# Mutating a minibinder against biotin carboxyl carrier protein

The target was the biotin carboxyl carrier protein of acetyl-CoA carboxylase from Bacillaceae.

Target sequence: MLNSKEIIEIITYVNGSTVDEVHYEHESFVVKVKNQNLNGERNNQDSSTEQVPSIVKERGQEDISPEPVKTTPDEESKTHTVTSPMVGMFYASPSPDDAVFVNVGDHVSEETVVCVLEAMKMFNDVQADVNGEIIDILVQNGDLVEFGQPLFKVKAE

Starting binder sequence: DYEGHFLYLDFLHELAKEDAQRALELLERFFRENGFDDEFFASGDANRMADKVQPIWQLFSRAQLKRFLAFFRRVRGR

Folding the sequences together gives this model.
């Protein structure tokens, strides 16, 4: 199997050339690279596959934004859930030596930073996005969080 | 520059839709083999790389994410 450097070289070569398509197969691994800078004269795909399934390209993988299943809302409740906008590490304070951004019982506004998420040494503030009171903190400092994972519950005003 | 690297990450994103475990293994190899240094991670190219990696991570299970992050910490010396 080609390593990543070899595949990157192939992709770079195709991107800078007049080659329409490169097709590589090895056992259960298939790579097709198409150069979309061409005149659009070739549009053939075939798969002679060693893999168990033919690629299910007809079924909708159109759901690009999976909807997280929210808990069904309480009737009369104005509970808002702050969810993670990205995958990363959850930090409850700006640094290890600082006080946490928020605690249960604290009032927040839309612009209030409630935590920081870190991925690949890049830090992103998460704002509450509502006015209200923190009623629960669902994760702990240093936890890995996933996209859409609930982080805080806020009683919205 | 890094355009081939970014295109390869786009390929890994498509692969992850079909086989997240294979994409994880290839993403580990990608970081192991390409020798990104502190100068790279201080650059704007690192931001773009992070943007390309996030969609791949979103397709990983929690166990797969933990594995990759432990791996990345070791490669970066942390």
């Amino acid at each position: 199997m080609l390593n990543s450097k070899e595949i990157i070289e192939i992709i770079t070569y195709v991107n800078g050339s007049t080659v329409d398509e490169v097709h590589y197969e090895h056992e259960s691994f298939v790579v097709k690279v198409k150069n979309q800078n061409l005149n659009g004269e070739r549009n053939n795909q075939d798969s002679s596959t060693e893999q168990v399934p033919s690629i299910v390209k007809e079924r909708g993988q159109e759901d690009i934004s999976p909807e997280p299943v929210k808990t069904t809302p309480d009737e009369e409740s104005k509970t808002h859930t702050v969810t993670s906008p990205m995958v990363g590490m959850f930090y409850a304070s700006p640094s290890p030596d600082d006080a946490v951004f928020v605690n249960v019982g604290d009032h927040v506004s839309e612009e209030t930073v409630v935590c920081v998420l870190e991925a690949m040494k890049m830090f992103n503030d998460v704002q509450a996005d509502v006015n209200g009171e923190i009623i629960d903190i669902l994760v702990q400092n240093g936890d890995l969080v996933e996209f859409g994972q609930p982080l805080f519950k806020v009683k919205a005003e | 520059d890094y355009e081939g690297h970014f295109l390869y990450l786009d390929f890994l994103h498509e692969l992850a839709k079909e086989d997240a475990q294979r994409a994880l293994e290839l993403l580990e190899r990608f970081f192991r083999e390409n020798g990104f240094d502190d100068e790279f991670f201080a650059s704007g190219d690192a931001n773009r790389m992070a943007d390309k990696v996030q969609p791949i991570w979103q397709l990983f299970s929690r166990a797969q994410l933990k594995r990759f992050l432990a791996f990345f910490r070791r490669v970066r010396g942390r």

Nothing was measured in a lab: every structure and every effect was a computed prediction.

## Trp57→Leu/Phe72→Trp

In the starting binder, the first template, Trp57 lay against target Val87, Ala119 and Met120, and Phe72 also touched Met120. Mutating both was predicted to weaken binding. The mutant could not be placed reliably on the target. Shrinking one side chain while enlarging the other may have spoiled the fit around Met120.

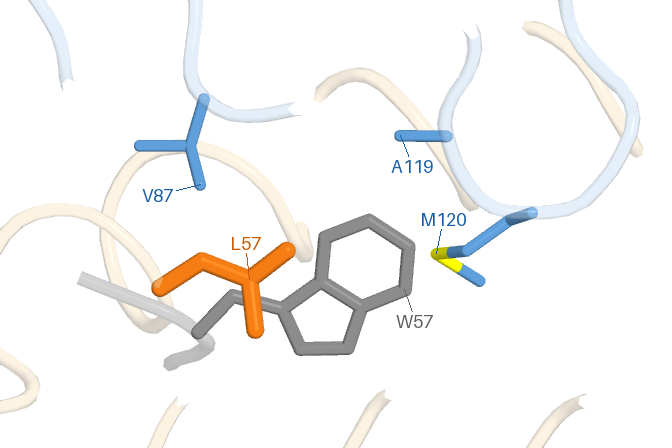
Trp57→Leu beside target Val87, Ala119 and Met120, with the old side chain gray, the new one orange and target residues blue. Dashes in these pictures mark polar contacts in a single prediction; the discussion ignores those that don't recur across predictions.

## Leu69→Phe

Leu69, in the binder's fifth helix, touched target Leu144. Phenylalanine here was predicted to boost binding greatly, and this mutant became the template. The ring kept Leu144 and added target Val87, Gly88 and Met89, while a shift in pose brought binder Phe41 onto target Met120. The broad aromatic face probably covered a nonpolar patch that leucine only partly reached.

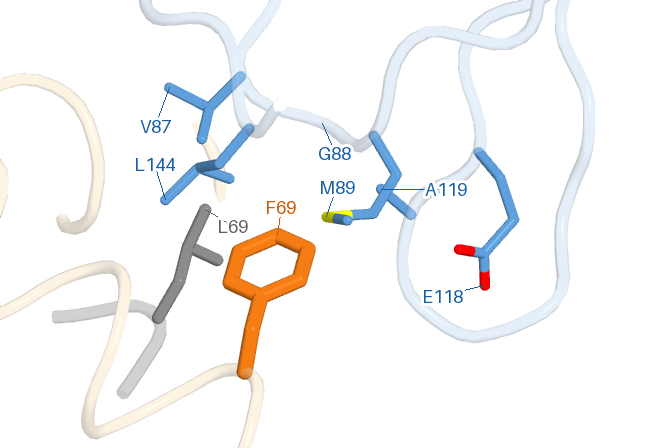
Leu69→Phe among target Val87, Gly88, Met89 and Leu144.

## Gly77→Arg

Gly77, in the binder's terminal loop, had no lasting contact with the target. Arginine left predicted binding about the same and was not kept. It found no partner either, which likely explained the indifference, although binder Asn47 moved against target Met122.

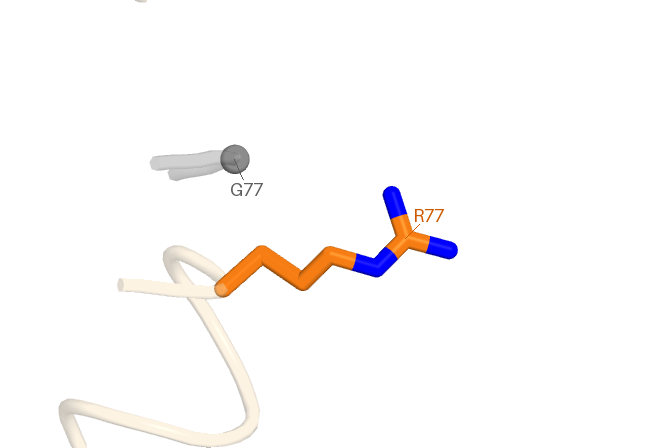
Gly77→Arg, with no target residue near enough to draw.

## Phe11→Tyr/Asp19→Ala

Phe11, in the binder's first helix, rested on target Ile10, while the loop residue Asp19 had no consistent partner. The mutant came out far behind in the prediction. No dependable pose emerged to show why. Losing the aspartate might have unsettled the binder's loop, but that mutation was never tested alone.

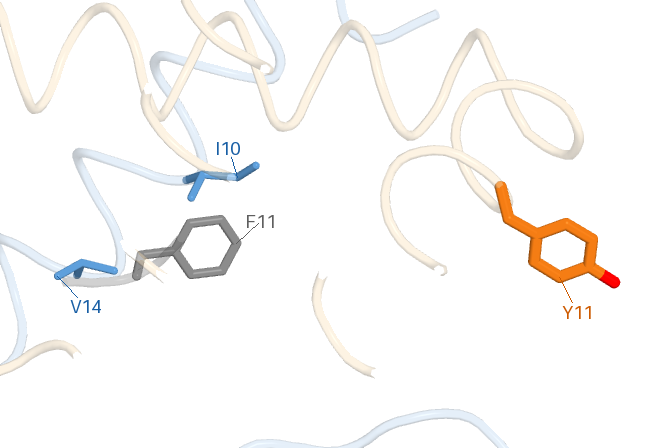
Phe11→Tyr overlaid on the template's pose, near target Ile10 and Val14.

## Lys17→Leu/Leu65→Tyr

Binder Lys17 made no regular contact, whereas Leu65, in the fifth helix, sat against target Val87 and Glu146. This mutant was expected to be a much weaker binder. Its placement was uncertain. Tyrosine may have been too bulky for the leucine's site, though the other mutation could have contributed.

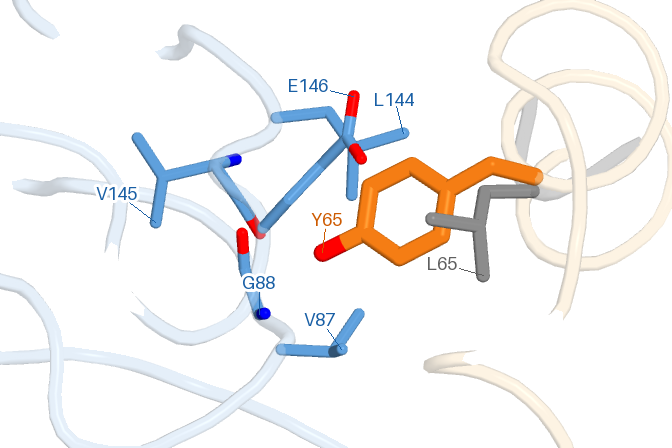
Leu65→Tyr overlaid on the template's pose, near target Val87, Leu144 and Glu146.

## Gln58→Tyr/Phe69→Ile

Gln58, in the binder's fourth helix, touched target Phe147, and Phe69 covered target Val87, Gly88, Met89 and Leu144. The pair of mutations was predicted to diminish binding sharply. No trustworthy complex resulted. Branched isoleucine probably lacked the ring's reach, while the effect of Tyr58 could not be separated.

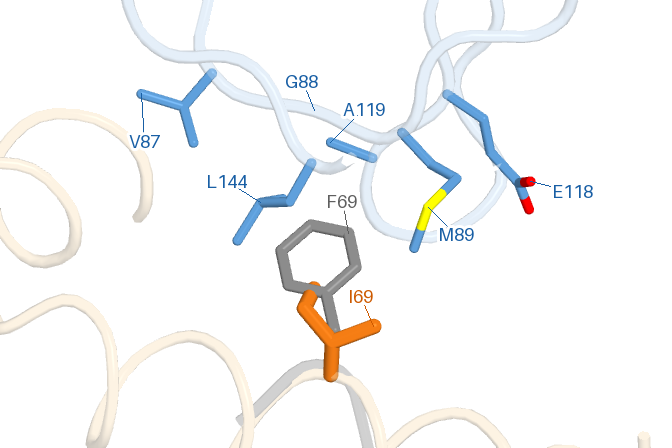
Phe69→Ile among target Val87, Gly88, Met89 and Leu144.

## Gln54→Leu/Arg76→Gln

Binder Gln54 lay against target Met86 and Val87 and hydrogen-bonded to the Val87 backbone. Binder Arg76 sat near the like charge of target Lys121. In the prediction, the mutant fell far behind the template and had no reliable pose. Easing a repulsion should do little harm, so suspicion rested on leucine, whose side chain cannot form the hydrogen bond.

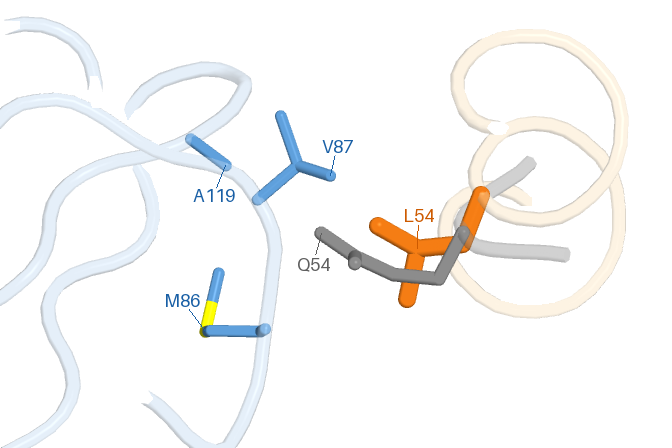
Gln54→Leu beside target Met86, Val87 and Ala119.

## Glu14→Ile/Leu65→Ser

Binder Glu14 only grazed target Tyr24, while Leu65 leaned on target Val87 and Glu146. Together the mutations were predicted to weaken binding greatly. The new contacts could not be established, but small, polar serine plausibly left Val87 poorly covered.

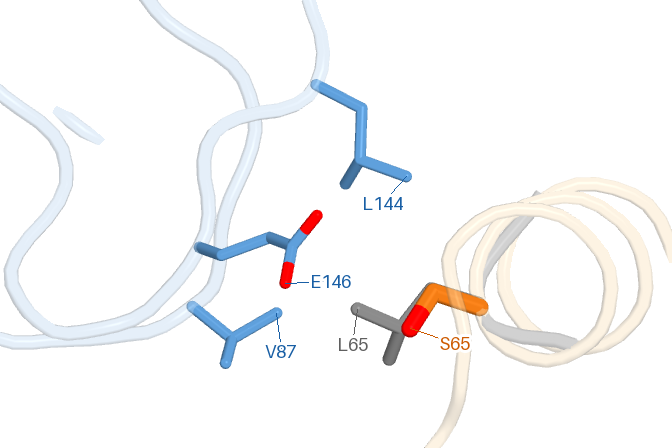
Leu65→Ser overlaid on the template's pose, near target Val87, Leu144 and Glu146.

## Glu14→Ile/Arg62→Phe

Binder Glu14 brushed target Tyr24, and Arg62 formed a salt bridge with target Glu146 and a hydrogen bond to the backbone of target Leu144. A weaker binder was expected from this pair. In a shifted pose, Ile14 met Tyr24 and Phe62 lay against Leu144 and Glu146, but this packing apparently did not repay the lost polar bonds. Since Ile14 accompanied a smaller loss here, Ser65 looked the likelier culprit in the preceding mutant.

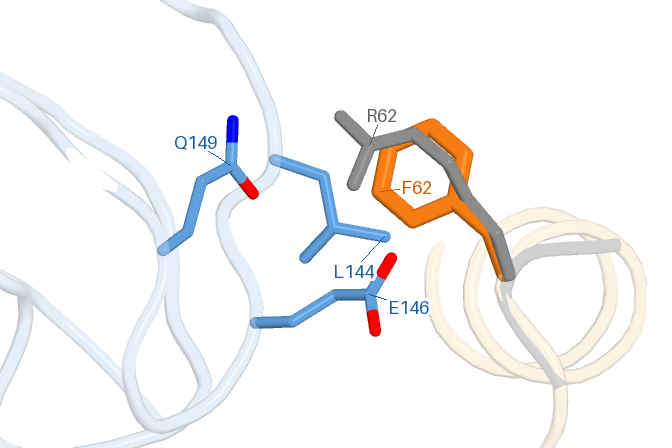
Arg62→Phe in the mutant's pose, near target Leu144, Glu146 and Gln149.

## Leu65→Glu

Binder Leu65, touching target Val87 and Glu146, was next mutated alone. Glutamate was predicted to diminish binding severely. The pose was unresolved, but a negative charge between a hydrophobic valine and another glutamate was probably costly. Taken with tyrosine and serine, this suggested a site suited to a medium-sized nonpolar side chain.

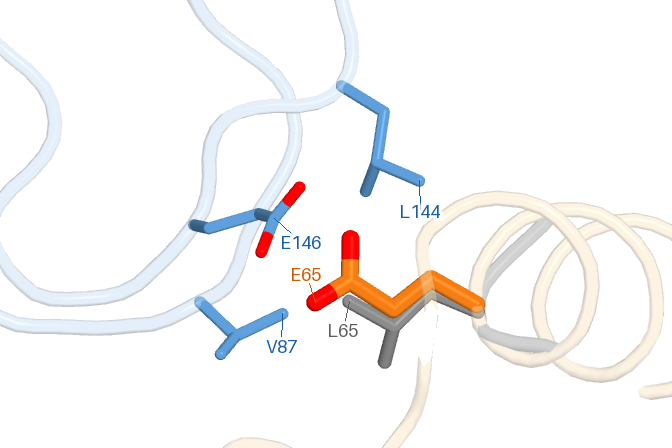
Leu65→Glu overlaid on the template's pose, near target Val87, Leu144 and Glu146.

## Leu7→Gln/Asn47→Arg

Binder Leu7 had no stable target contact, and Asn47, in the fourth helix, just reached target Met122. These mutations were predicted to strengthen binding, and both entered the template. Arg47 settled against Met122, Gln7 had no partner, and binder Tyr8 left target Ile10 as the pose moved. Arginine's long aliphatic stem may have suited the methionine, although neither mutation was isolated.

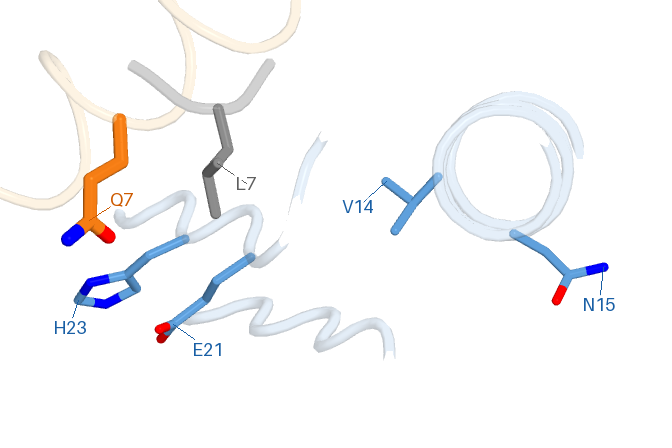
Leu7→Gln near target Val14, Asn15, Glu21 and His23.

## Gly4→Pro/Phe11→Tyr

In the binder's first helix, Gly4 lacked a regular partner and Phe11 touched target Ile10. The mutant came out about level in the prediction, so the template stayed. Pro4 met target Ile11 and Thr12, Tyr11 moved to target Phe29 and Val31, and neighboring binder residues gained contacts too. Extra contacts along this helix were evidently no guarantee of a predicted gain.

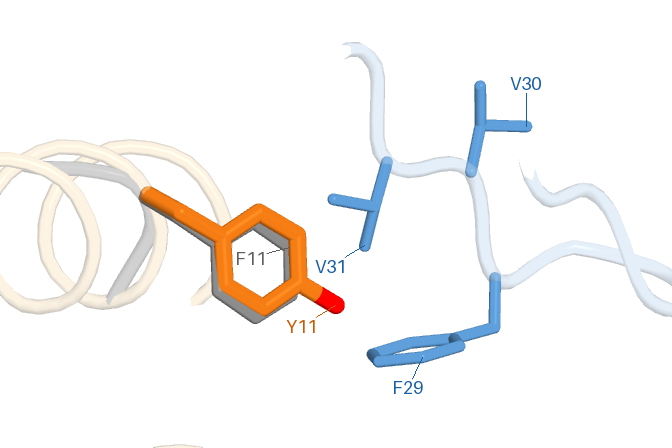
Phe11→Tyr in the mutant's pose, near target Phe29, Val30 and Val31.

## Phe69→Leu

Binder Phe69 spanned target Val87, Gly88, Met89 and Leu144. With leucine restored, the design was expected to be a far weaker binder. Leu69 retained only Leu144. This single mutation mirrored the earlier gain, supporting the inference that the ring's wider coverage mattered.

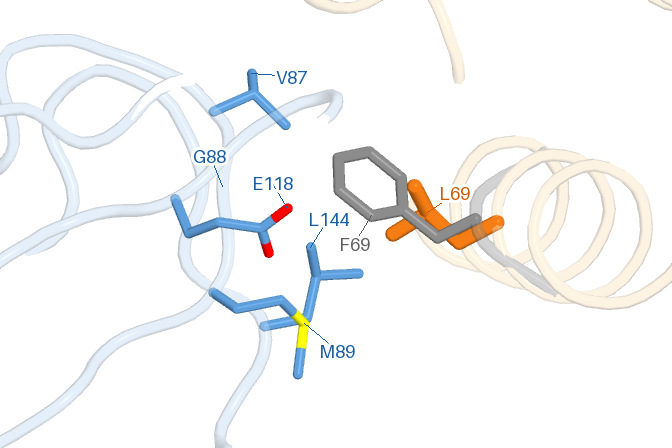
Phe69→Leu among target Val87, Gly88, Met89 and Leu144.

## Leu15→Ala/Phe72→Asp

Binder Leu15 rested on target Tyr13, and Phe72 on target Met120. The prediction put this mutant behind the template. Neither new side chain held a contact. Binder Phe41 reached target Lys121 and Arg62 bonded to target Gln149, but the lost hydrophobic packing presumably outweighed those additions.

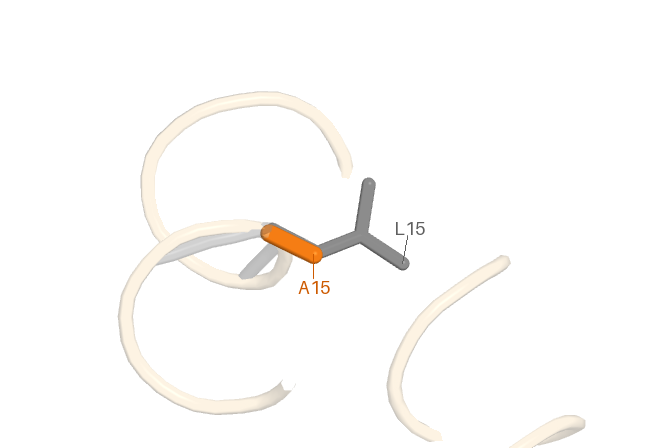
Leu15→Ala in the mutant's pose, with no target residue near enough to draw.

## Glu14→Tyr/Arg29→Lys

Neither Glu14 nor Arg29 consistently touched the target in this template. Predicted binding was essentially unchanged, and the mutations were dropped. Both replacements also lacked steady partners, which probably left their chemistry little to act on.

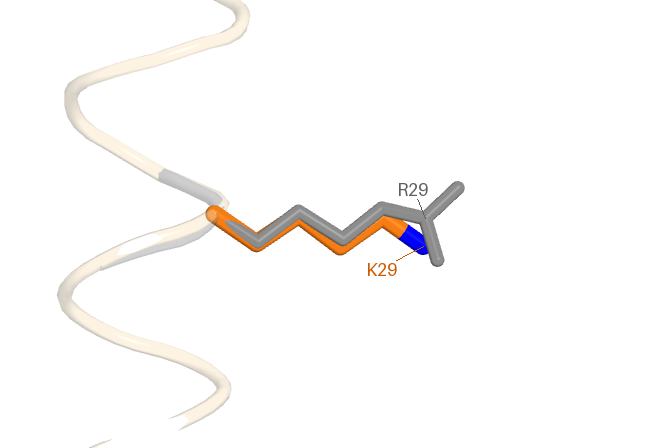
Arg29→Lys in the mutant's pose, with no target residue near enough to draw.

## Glu14→His/Arg47→Tyr

Binder Glu14 had no steady partner, while Arg47 lay along target Met122. The mutant was expected to bind about as well as the template, which was retained. His14 reached target Phe29, and Tyr47 kept the Met122 contact. Position 47 may therefore have depended more on packing surface than on positive charge.

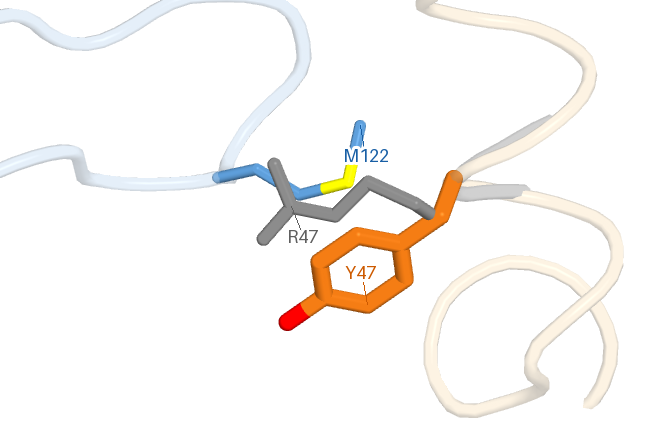
Arg47→Tyr in the mutant's pose, beside target Met122.

## Phe11→Tyr/Arg76→Tyr

Binder Phe11 touched target Ile10, and Arg76 pressed against target Lys121 despite their shared positive charge. This mutant came out ahead in the prediction and became the template. Tyr76 made a backbone hydrogen bond with Lys121, while Tyr11 merely skimmed target Val30. As the pose shifted, binder His5 met target Ile8, and Gln7 touched target Ile11 and hydrogen-bonded to Asn15. Relief of charge repulsion was a plausible cause, since earlier mutants carrying Tyr11 had shown no gain, but Tyr76 was not tested alone.

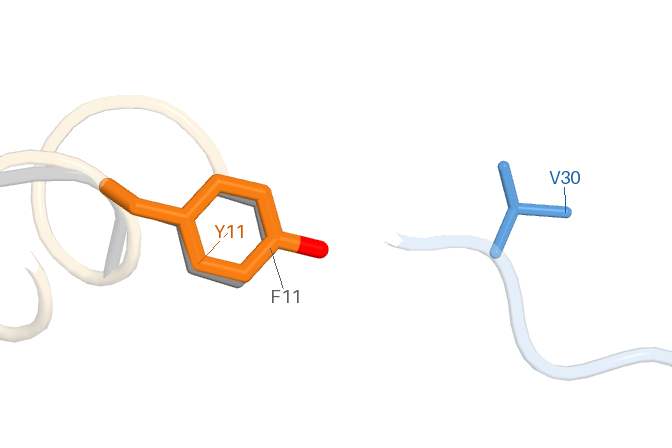
Phe11→Tyr in the mutant's pose, near target Val30.

## What the predictions favored

The best design carried Leu7→Gln/Phe11→Tyr/Asn47→Arg/Leu69→Phe/Arg76→Tyr. It had a confidently modelled interface and was expected to be a far stronger binder than the start.

Final binder sequence: DYEGHFQYLDYLHELAKEDAQRALELLERFFRENGFDDEFFASGDARRMADKVQPIWQLFSRAQLKRFFAFFRRVYGR

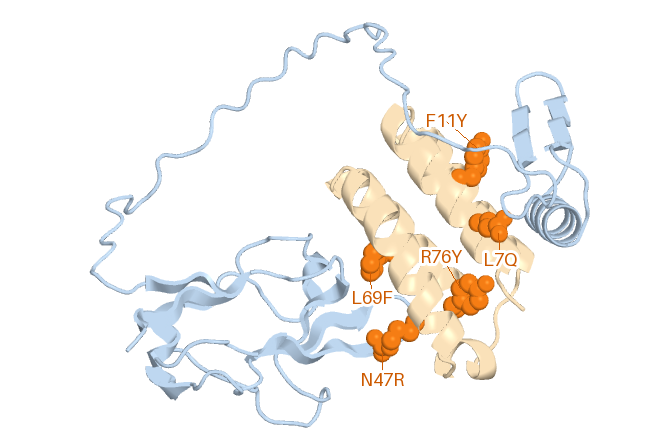
The final complex, with the target pale blue, the binder pale orange and side chains that differ from the start as orange spheres.

The predictions chiefly favored hydrophobic cover for target Val87, Met89, Met120 and Leu144, supplied largely by the binder's fourth and fifth helices. The clearest evidence supported an aromatic ring at binder position 69 and leucine at 65. Paired mutations also argued for keeping Trp57 and Phe72 against target Met120.

Around that core, the favored designs kept binder Gln54 for its bond to the target backbone and Arg62 for its salt bridge with target Glu146. They placed a large side chain at 47 against target Met122 and, in the best design, neutral tyrosine at 76 beside target Lys121. The first helix changed partners readily and offered less dependable guidance.

The predictions discouraged smaller aliphatic residues at binder position 69 and charged, small polar or bulky ones at 65. Less certainly, they also discouraged trading the polar bonds at 54 and 62 for nonpolar packing, putting an acid at 72, or leaving a positive charge at 76.